The target is a helix-turn-helix protein from Comamonas, and the binder is an antibody Fv, a heavy and a light variable domain.

Target sequence, possibly one domain of the full protein: MIETPFQKHSDTSRSAAEAIADVAHTFKAKVLDAIQKAGVHGMTDEECARQLLLDPNTQRPRRVKLVEEKLVVDSGQRRKTLGGRNAIVWVSAQFKGNA
Starting binder, heavy chain then light, each numbered sequentially from its own first residue: VH: EVQLQESGPSLVKPSQTLSLTCSVTGDTSTEPYWSWIRKFPGNKLEYMGYINIIDYTDYHPSLKSRISITRDTSKNQYYLQLNSVTTEDTATYYCASQSLSVWGAGTTVTVSS VL: DIVLTQSPATLSVTPGDSVSLSCRASQSVNRRLHWYQQKSHESPRLLIKYASELVSGIPSRFSGSGSGTDFTLSINSVETEDFGMYFCQQDRGPIDTFGGGTKLEIK

Backbone model:
Amino acid sequence: MIETPFQKHSDTSRSAAEAIADVAHTFKAKVLDAIQKAGVHGMTDEECARQLLLDPNTQRPRRVKLVEEKLVVDSGQRRKTLGGRNAIVWVSAQFKGNA
Amino acid sequence: EVQLQESGPSLVKPSQTLSLTCSVTGDTSTEPYWSWIRKFPGNKLEYMGYINIIDYTDYHPSLKSRISITRDTSKNQYYLQLNSVTTEDTATYYCASQSLSVWGAGTTVTVSS
Amino acid sequence: DIVLTQSPATLSVTPGDSVSLSCRASQSVNRRLHWYQQKSHESPRLLIKYASELVSGIPSRFSGSGSGTDFTLSINSVETEDFGMYFCQQDRGPIDTFGGGTKLEIK
């Protein structure tokens, strides 16, 4: 998914922290879009990271933030990771109770 | 930062519908959802529910049959509707930003005949 | 619902005393426990989030600790402006819940 178009192009005076925050916000949008498109089937963190070609340490914090923002919720379903552990299946909030 | 202000009637009769408005000012661009909370006499707080930026709502289980939270994004207003009120709905009602980080001033509603 | 039990219900102290307020959850909330202050005629103010993160603008005499089911809000050297109600709140469960509150009052 693409960055938001409102991002002000930095001059060289923008801090590194502001630039990192802009990139993190963009990844949050990509994670949300993937989970929304998964509908009632939803996504585990592993599935989402694999589909988006993101490192787990990049994907998971964005999903945590989306849960804090009440845009993504636990579906109540579980799916196995490649390692055989049960993982939460995440859905976009409008699909809660439909999974 | 955001600022919130609740408004509506201070007195409602039993069996009527309580309708409140939360008016929000300031930069709302980063706010993903808005909550309603009430405080009963005796200092008991109850989380009532929320509405997010895609109009998804979720409510306290004891209120689901009679509560509705809606919004008008063009006005930055968020609405609480509570049907069939009883005297046990007498409380101070608050709206709040994400994670209950910023609260409105609160509005006290008495349900009485 | 996750029940939060706060104790004591009332705590009477003299300015300058150091105090601790307890919040116990009926089941684990991990670190998703937050503390609020509410003074008379004011709305609640968030003090501590995620058990121990002090909110910007809150005096450093406030601190929080704990995880799981047992949590503590500490005030080092209480000031006159600190008197009022203190609530804990959890957002781990499907519905947020609040503790019953601790009233901090002048002795």
């Amino acid at each position: 998914m693409i960055e938001t178009p409102f991002q002000k192009h930095s001059d060289t005076s923008r801090s590194a922290a502001e630039a990192i925050a802009d990139v993190a916000h963009t990844f949050k949008a990509k994670v949300l879009d993937a989970i929304q498109k998964a509908g009632v089937h939803g996504m585990t963190d592993e599935e989402c990271a694999r589909q988006l070609l993101l490192d787990p340490n990049t994907q998971r914090p964005r999903r945590v933030k989306l849960v804090e923002e009440k845009l993504v919720v636990d579906s109540g379903q579980r799916r196995k990771t490649l390692g055989g552990r049960n993982a939460i299946v995440w859905v976009s909030a409008q699909f809660k109770g439909n999974a | 930062e955001v600022q919130l202000q609740e408004s509506g009637p201070s007195l409602v009769k039993p069996s009527q519908t309580l309708s409140l408005t939360c008016s929000v000012t300031g930069d709302t661009s980063t706010e993903p959802y808005w909550s309603w909370i009430r405080k009963f006499p005796g200092n008991k707080l109850e989380y009532m529910g929320y509405i997010n930026i895609i109009d998804y709502t979720d409510y306290h289980p004891s209120l689901k049959s009679r509560i509705s939270i809606t919004r008008d994004t063009s006005k930055n207003q968020y609405y609480l509707q509570l049907n069939s009120v009883t005297t046990e709905d007498t409380a101070t009602y608050y709206c709040a930003s994400q994670s209950l980080s910023v609260w409105g001033a609160g509005t006290t509603v008495t349900v009485s005949s | 619902d996750i029940v939060l039990t706060q104790s004591p219900a009332t705590l009477s102290v003299t300015p300058g005393d150091s105090v601790s307020l307890s919040c116990r959850a009926s089941q684990s909330v991990n670190r998703r426990l937050h503390w609020y202050q509410q003074k008379s005629h004011e709305s609640p103010r968030l003090l501590i989030k995620y058990a121990s993160e002090l909110v910007s603008g809150i005096p450093s005499r406030f601190s929080g600790s704990g995880s799981g089911t047992d949590f503590t809000l500490s005030i080092n050297s209480v000031e006159t402006e600190d008197f009022g109600m203190y609530f804990c709140q959890q957002d781990r469960g499907p519905i947020d819940t609040f503790g019953g509150g601790t009233k901090l009052e002048i002795k």

Every structure and every verdict on binding below is a computed prediction of interface quality; nothing here has been tested at the bench.

## Candidate 1: four positions, both chains

This candidate carries four substitutions: Tyr33Gln, Ile53Tyr and Tyr56Glu in the heavy chain, and Tyr50Phe in the light. It is much less likely to bind, by the model, so the starting antibody remains the working design. In that design, heavy Tyr33, in CDR-H1, lies against the target's Glu69 and Lys70. Two CDR-H2 residues sit further along: heavy Ile53 against the target's Leu71, and heavy Tyr56 against its Ala93 and Gln94. Light Tyr50, in CDR-L2, hydrogen-bonds to the target's Glu68. The variant has no placement reliable enough to show what replaces these contacts. Phenylalanine cannot make the light-chain hydrogen bond, and glutamate puts a charge beside an alanine. Either could contribute, but with four changes together the blame can't be assigned.

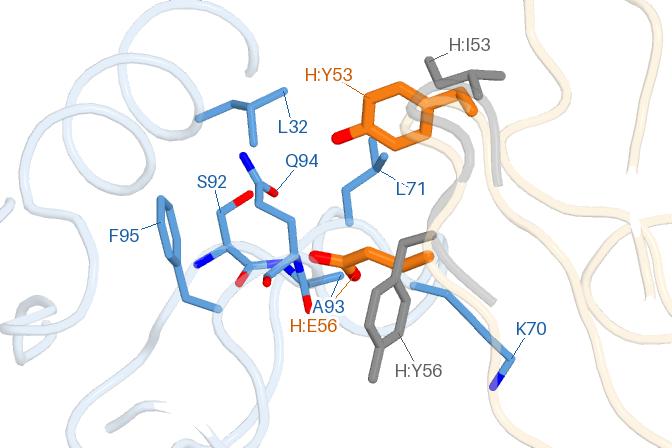
Heavy Ile53Tyr and Tyr56Glu, old side chains in gray and new ones in orange, laid onto the earlier design's pose beside target residues in blue, including Leu71, Ala93 and Gln94. Only one of the repeated predictions is pictured each time, with dashes for its possible hydrogen bonds; some don't hold up in repeat predictions, and the text doesn't count them.

## Candidate 2: heavy Gln98

Here a single CDR-H3 substitution, heavy Gln98Val, is made. The result is less likely to bind, by the model, and the working design is kept. Heavy Gln98 has only a glancing contact with the target's Glu69, and the valine version can't be placed with confidence. Valine gives up a polar side chain next to a charged one, which may be unfavorable. Still, so light a contact is thin evidence, and it does not fully explain the drop.

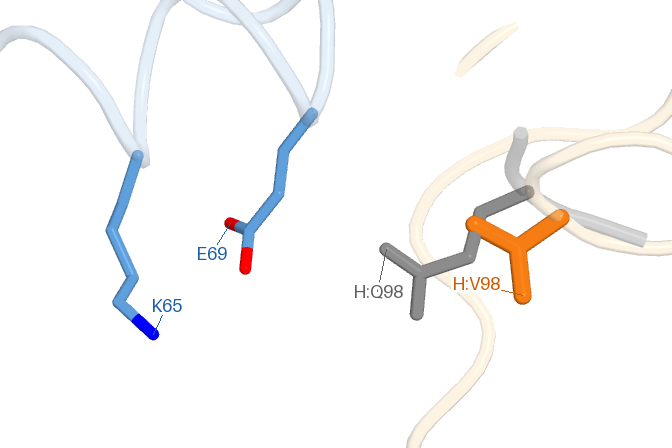
Heavy Gln98Val, with the target's Lys65 and Glu69.

## Candidate 3: heavy Tyr33

Heavy Tyr33Ile changes the CDR-H1 tyrosine on its own. By the model this candidate is less likely to bind, and the substitution is not carried forward. The tyrosine rests on the target's Glu69 and Lys70, a pair of oppositely charged residues; for isoleucine there is no dependable pose to compare. A plausible reason is that isoleucine, though greasy, lacks both the aromatic ring and the hydroxyl group that let tyrosine sit comfortably beside charged neighbors.

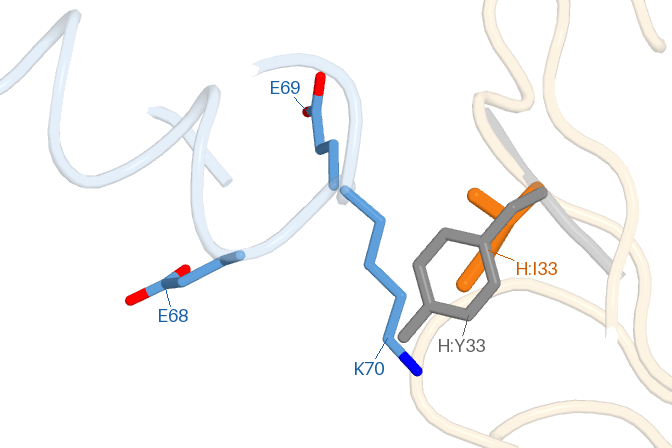
Heavy Tyr33Ile, with the target's Glu68, Glu69 and Lys70.

## Candidate 4: four heavy-chain positions

Four heavy-chain substitutions arrive together: Pro32Gln and Tyr33Phe in CDR-H1, Asn52Thr and Tyr56His in CDR-H2. The combination is less likely to bind, by the model, and the working design stands. Before the change, heavy Pro32 and Tyr33 both lie on the target's Glu69, with Tyr33 also reaching Lys70. The side chain of heavy Asn52 hydrogen-bonds to the backbone of Lys70 and touches Leu71, while heavy Tyr56 covers Ala93 and Gln94. None of the replacements can be located reliably. Losing asparagine's amide group may weaken the hold on Lys70, but that is only one of four possible causes.

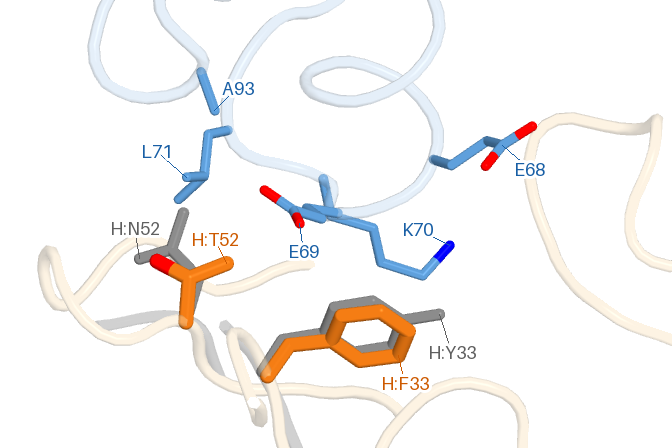
Heavy Tyr33Phe and Asn52Thr, with target residues including Glu69, Lys70 and Leu71.

## Candidate 5: four more in the heavy chain

The substitutions are heavy Tyr33Phe, Tyr50His, Ile54Pro and Tyr56Phe. This candidate is much less likely to bind, by the model, and is set aside. Heavy Tyr50, in CDR-H2, normally lies on the target's Lys70, alongside the contacts of Tyr33 and Tyr56 already described; heavy Ile54 just grazes Ser92 and Gln94. After the changes, no trustworthy arrangement emerges. Proline restricts the backbone, so it could disturb the CDR-H2 loop, though nothing here separates its effect from those of the other three.

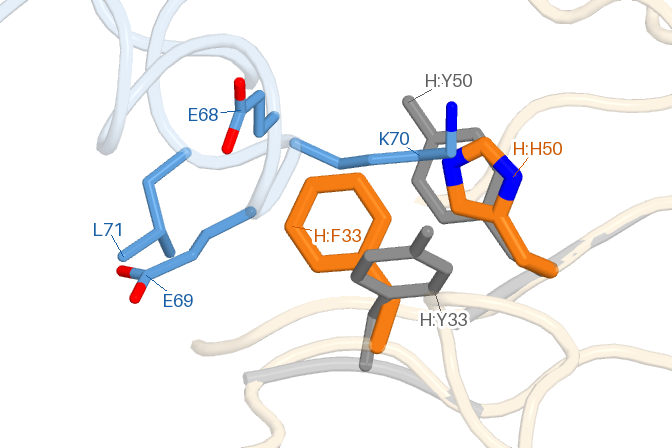
Heavy Tyr33Phe and Tyr50His, laid onto the earlier design's pose, with the target's Glu68, Glu69, Lys70 and Leu71.

## Candidate 6: heavy Tyr56 to glutamine

Heavy Tyr56Gln is made alone in CDR-H2. The model sees it as about equally likely to bind, and without a gain the working design keeps its tyrosine. Glutamine still rests on the target's Ala93 and Gln94, just as tyrosine does. It seems that an aromatic ring is not essential at this spot, and that an uncharged polar side chain is tolerated.

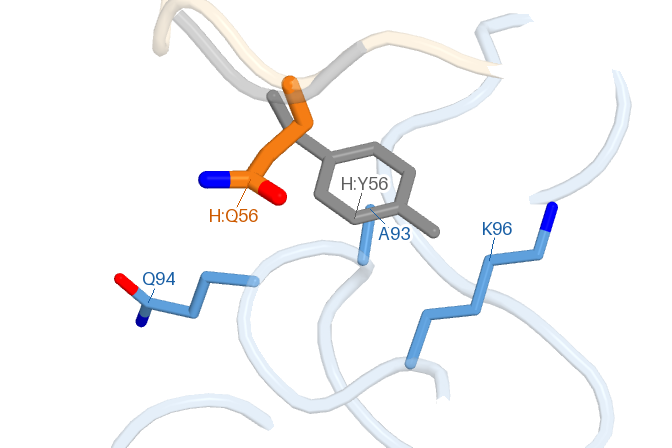
Heavy Tyr56Gln, with the target's Ala93, Gln94 and Lys96.

## Candidate 7: heavy Tyr56 to valine

At the same position, the substitution is now heavy Tyr56Val. This one is more likely to bind, by the model, and becomes the new working design. Valine keeps the same two neighbors, Ala93 and Gln94, so the list of contacts does not itself reveal the advantage. One inference is that a compact, nonpolar side chain suits the small, nonpolar surface of Ala93 better than a bulky tyrosine.

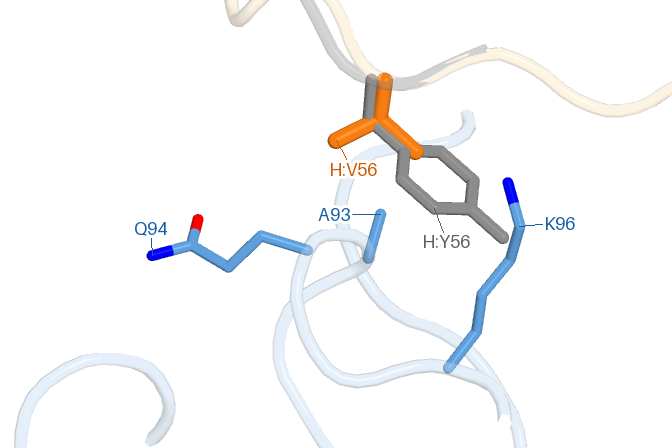
Heavy Tyr56Val, with the target's Ala93, Gln94 and Lys96.

## Candidate 8: heavy Asp58

Heavy Asp58Tyr replaces an acidic residue near the end of CDR-H2. The candidate is much less likely to bind, by the model, and the aspartate stays. In the starting antibody, heavy Asp58 forms a salt bridge with the target's Lys96; in the current working design the contact is modelled as slight. The tyrosine version gives no pose to rely on. Tyrosine cannot supply the negative charge that complements a lysine, which probably accounts for at least part of the loss.

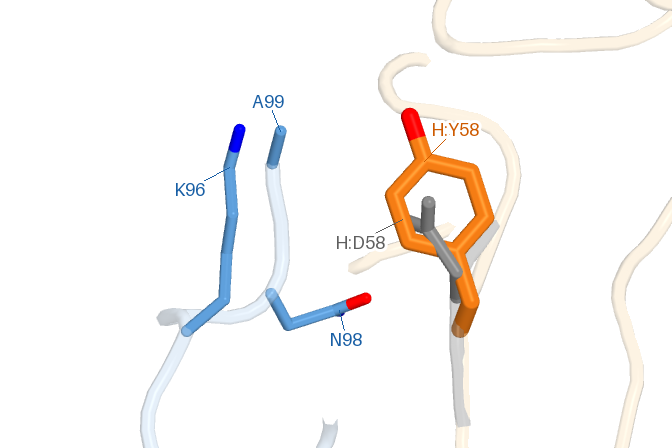
Heavy Asp58Tyr, with the target's Lys96, Asn98 and Ala99.

## Candidate 9: three heavy, one light

This set combines heavy Tyr33Thr, Tyr50Glu and Asn52Tyr with light Tyr50Glu. It is much less likely to bind, by the model, and nothing from it is kept. The old residues surround one stretch of the target: heavy Tyr33 on Glu69 and Lys70, heavy Tyr50 on Lys70, heavy Asn52 hydrogen-bonding to the Lys70 backbone, and light Tyr50 hydrogen-bonding to Glu68. All four replacements lack a confident position. The light-chain glutamate would bring a negative charge toward Glu68, itself negative, and repulsion there is a reasonable suspicion, though not an isolated cause.

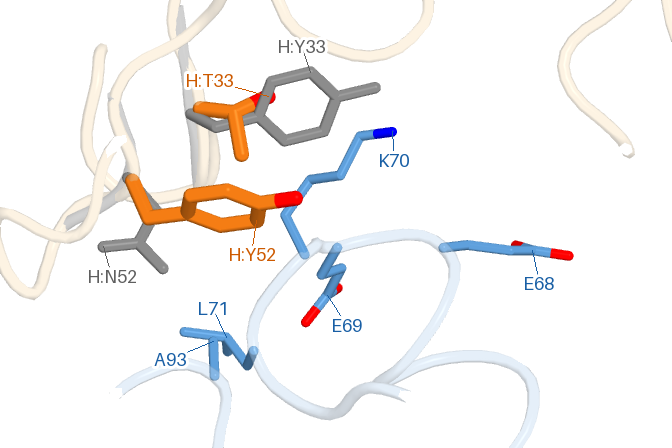
Heavy Tyr33Thr and Asn52Tyr, laid onto the earlier design's pose, with target residues including Glu69, Lys70 and Leu71.

## Candidate 10: heavy Val56

Heavy Val56Glu tests a charged side chain at position 56 by itself. The model rates this candidate much less likely to bind, and valine is retained. Valine's neighbors are the target's Ala93 and Gln94, neither of which carries a charge; the glutamate has no settled placement. The likely problem is a negative charge set against a surface with no positive partner in direct contact, whereas the uncharged tyrosine, glutamine and valine were all accommodated there.

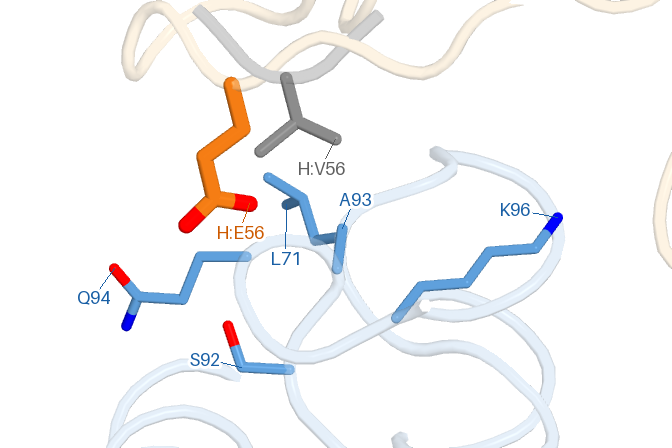
Heavy Val56Glu, with target residues including Ala93, Gln94 and Lys96.

## Candidate 11: three heavy, one light

Now heavy Tyr33Trp, Asn52Gly and Val56Ala are joined by light Arg32Lys. The group is much less likely to bind, by the model, and the working design is unchanged. Glycine has no side chain with which to replace heavy Asn52's hydrogen bond to the Lys70 backbone, and that is a credible part of the loss. Tryptophan is larger than the tyrosine lying on Glu69 and Lys70, and alanine covers less of Ala93 and Gln94 than valine does. Light Arg32, in CDR-L1, only brushes the target's Glu68 at this stage. The variant's own contacts can't be read, and the four effects remain tangled.

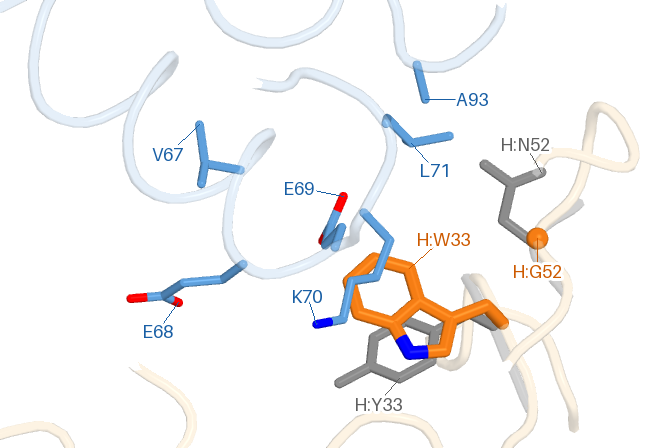
Heavy Tyr33Trp and Asn52Gly, laid onto the earlier design's pose, with target residues including Glu69, Lys70 and Leu71.

## Candidate 12: heavy Ile54

Heavy Ile54Phe puts an aromatic ring at the CDR-H2 position that had merely skimmed the target's Leu71, Ser92 and Gln94. It is more likely to bind, by the model, and is carried forward. Phenylalanine makes a fuller contact with Leu71, and heavy Pro32 and Asn52 now touch that leucine as well. A larger nonpolar side chain meeting a nonpolar residue is the natural explanation.

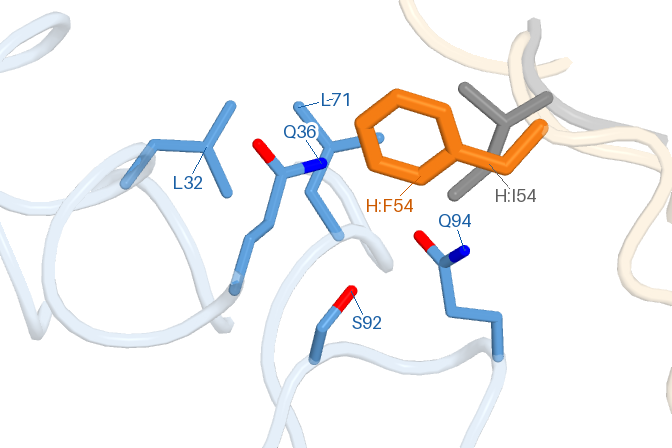
Heavy Ile54Phe, with target residues including Leu32, Leu71 and Gln94.

## Candidate 13: heavy Tyr50

Heavy Tyr50Glu is tried alone. The outcome is a candidate less likely to bind, by the model, so tyrosine stays. This is a puzzle on charge alone, because glutamate still lies on the target's Lys70, where opposite charges ought to attract. The contacts do not settle the matter; losing the aromatic ring over the lysine may cost more than the new charge returns.

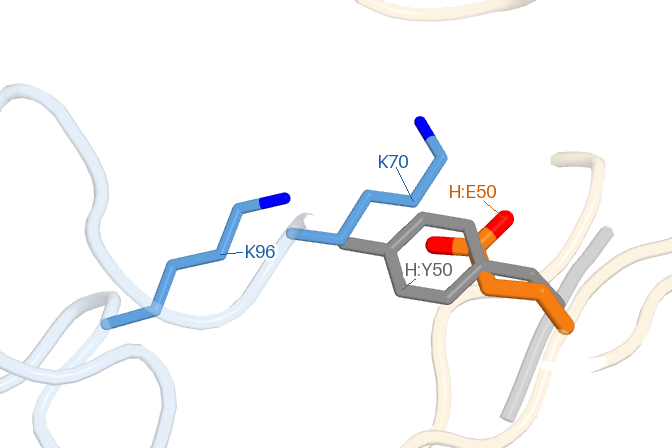
Heavy Tyr50Glu, with the target's Lys70 and Lys96.

## Candidate 14: heavy Ser99

Heavy Ser99Gly alters a CDR-H3 residue with no steady contact with the target. By the model it is about equally likely to bind, and the serine is kept. The predicted pose shifts somewhat, yet position 99 makes no steady contact afterward either. A neutral result is unsurprising for a side chain that does not take part in the interface.

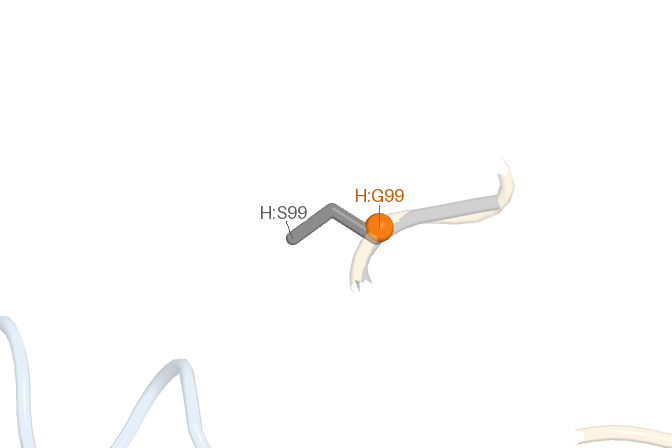
Heavy Ser99Gly, the old binder laid onto the new pose, with no target residue close enough to be drawn.

## Candidate 15: three heavy, one light

The substitutions are heavy Pro32Ala, Tyr50Phe and Asp55Gly, plus light Tyr50His. Together they are more likely to bind, by the model, and all four enter the working design. Heavy Ala32 keeps the contacts with the target's Glu69 and Leu71, and heavy Phe50 keeps its place on Lys70, still as an aromatic ring. Heavy position 55 has no steady contact before or after, and light position 50 only grazes Glu68 in both versions. What is new is light Arg32 lying against Glu68, where opposite charges should be favorable. Which substitution brings the gain cannot be told.

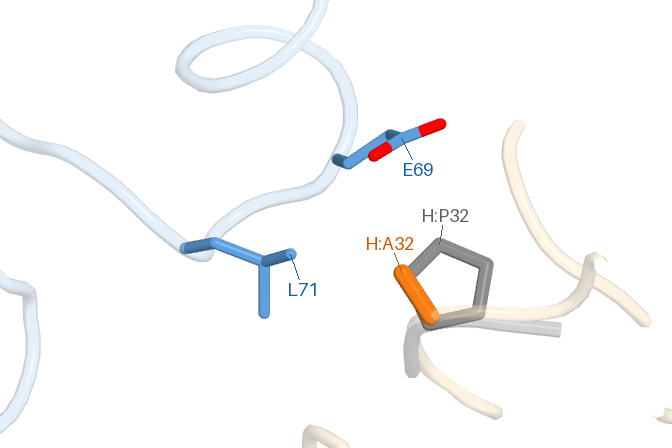
Heavy Pro32Ala, with the target's Glu69 and Leu71.

## Candidate 16: light Arg32

Light Arg32Lys swaps one positively charged residue for another in CDR-L1. The candidate is about equally likely to bind, by the model, and arginine remains. Both side chains form a salt bridge with the target's Glu68, though arginine also has broader contact with it. Positive charge appears to be the feature that counts here.

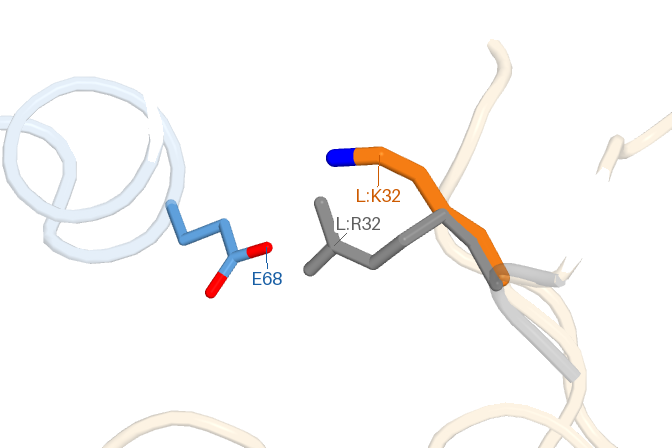
Light Arg32Lys, the old binder laid onto the new pose, with the target's Glu68.

## Candidate 17: heavy Ser99 again

Heavy Ser99Gly returns, this time on the updated working design. Once more there is essentially no change in how likely the antibody is to bind, by the model, and serine is retained. The residue has no steady contact with the target in either form, which fits the flat result in both settings.

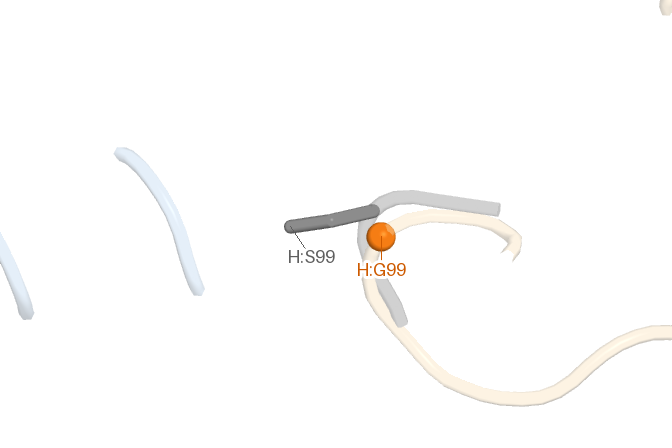
Heavy Ser99Gly, with no target residue close enough to be drawn.

## The design that emerges

The best design overall is candidate 15, predicted to be much more likely to bind than the starting antibody, with moderate confidence in its modelled interface. It combines heavy Pro32Ala, Tyr50Phe, Ile54Phe, Asp55Gly and Tyr56Val with light Tyr50His.

Final binder, heavy chain then light: VH: EVQLQESGPSLVKPSQTLSLTCSVTGDTSTEAYWSWIRKFPGNKLEYMGFINIFGVTDYHPSLKSRISITRDTSKNQYYLQLNSVTTEDTATYYCASQSLSVWGAGTTVTVSS VL: DIVLTQSPATLSVTPGDSVSLSCRASQSVNRRLHWYQQKSHESPRLLIKHASELVSGIPSRFSGSGSGTDFTLSINSVETEDFGMYFCQQDRGPIDTFGGGTKLEIK

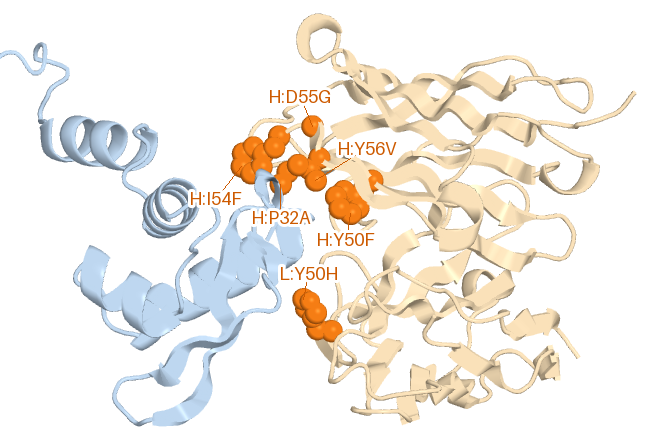
The whole final complex, target in pale blue and binder in pale orange, with the side chains that differ from the start as orange spheres.

## What this target wants from a binder

The predictions favor a heavy chain that does most of the work through CDR-H1 and CDR-H2, with a light chain that adds one charged contact. At the center is the target's Glu69–Lys70–Leu71 stretch. Heavy position 33 seems best left as tyrosine: isoleucine alone lowers the prediction, and the other replacements appear only in losing combinations. Heavy position 50 favors an aromatic residue over Lys70. Phenylalanine is accepted within a successful group, while glutamate loses by itself despite its suitable charge. Heavy Asn52 is worth keeping for its hydrogen bond to the Lys70 backbone, although its replacements were never tested singly.

Around Leu71, nonpolar bulk is favored, most clearly phenylalanine at heavy position 54, which in the final model also reaches Leu32 and Gln94. Heavy position 56, facing Ala93 and Gln94, prefers compact, nonpolar valine, tolerates tyrosine or glutamine, and should not carry a negative charge. Heavy position 58 is the reverse: its aspartate pairs with Lys96, and the one replacement tried, tyrosine, is strongly disfavored.

On the light chain, a positive charge at position 32 suits Glu68, with arginine and lysine about equal. Light position 50 is less certain, since it changed only in company, but another acidic residue facing Glu68 is a poor bet. In CDR-H3, heavy Gln98 is better kept than changed to valine, for reasons the contacts leave unclear, and heavy position 99 appears free to vary between serine and glycine.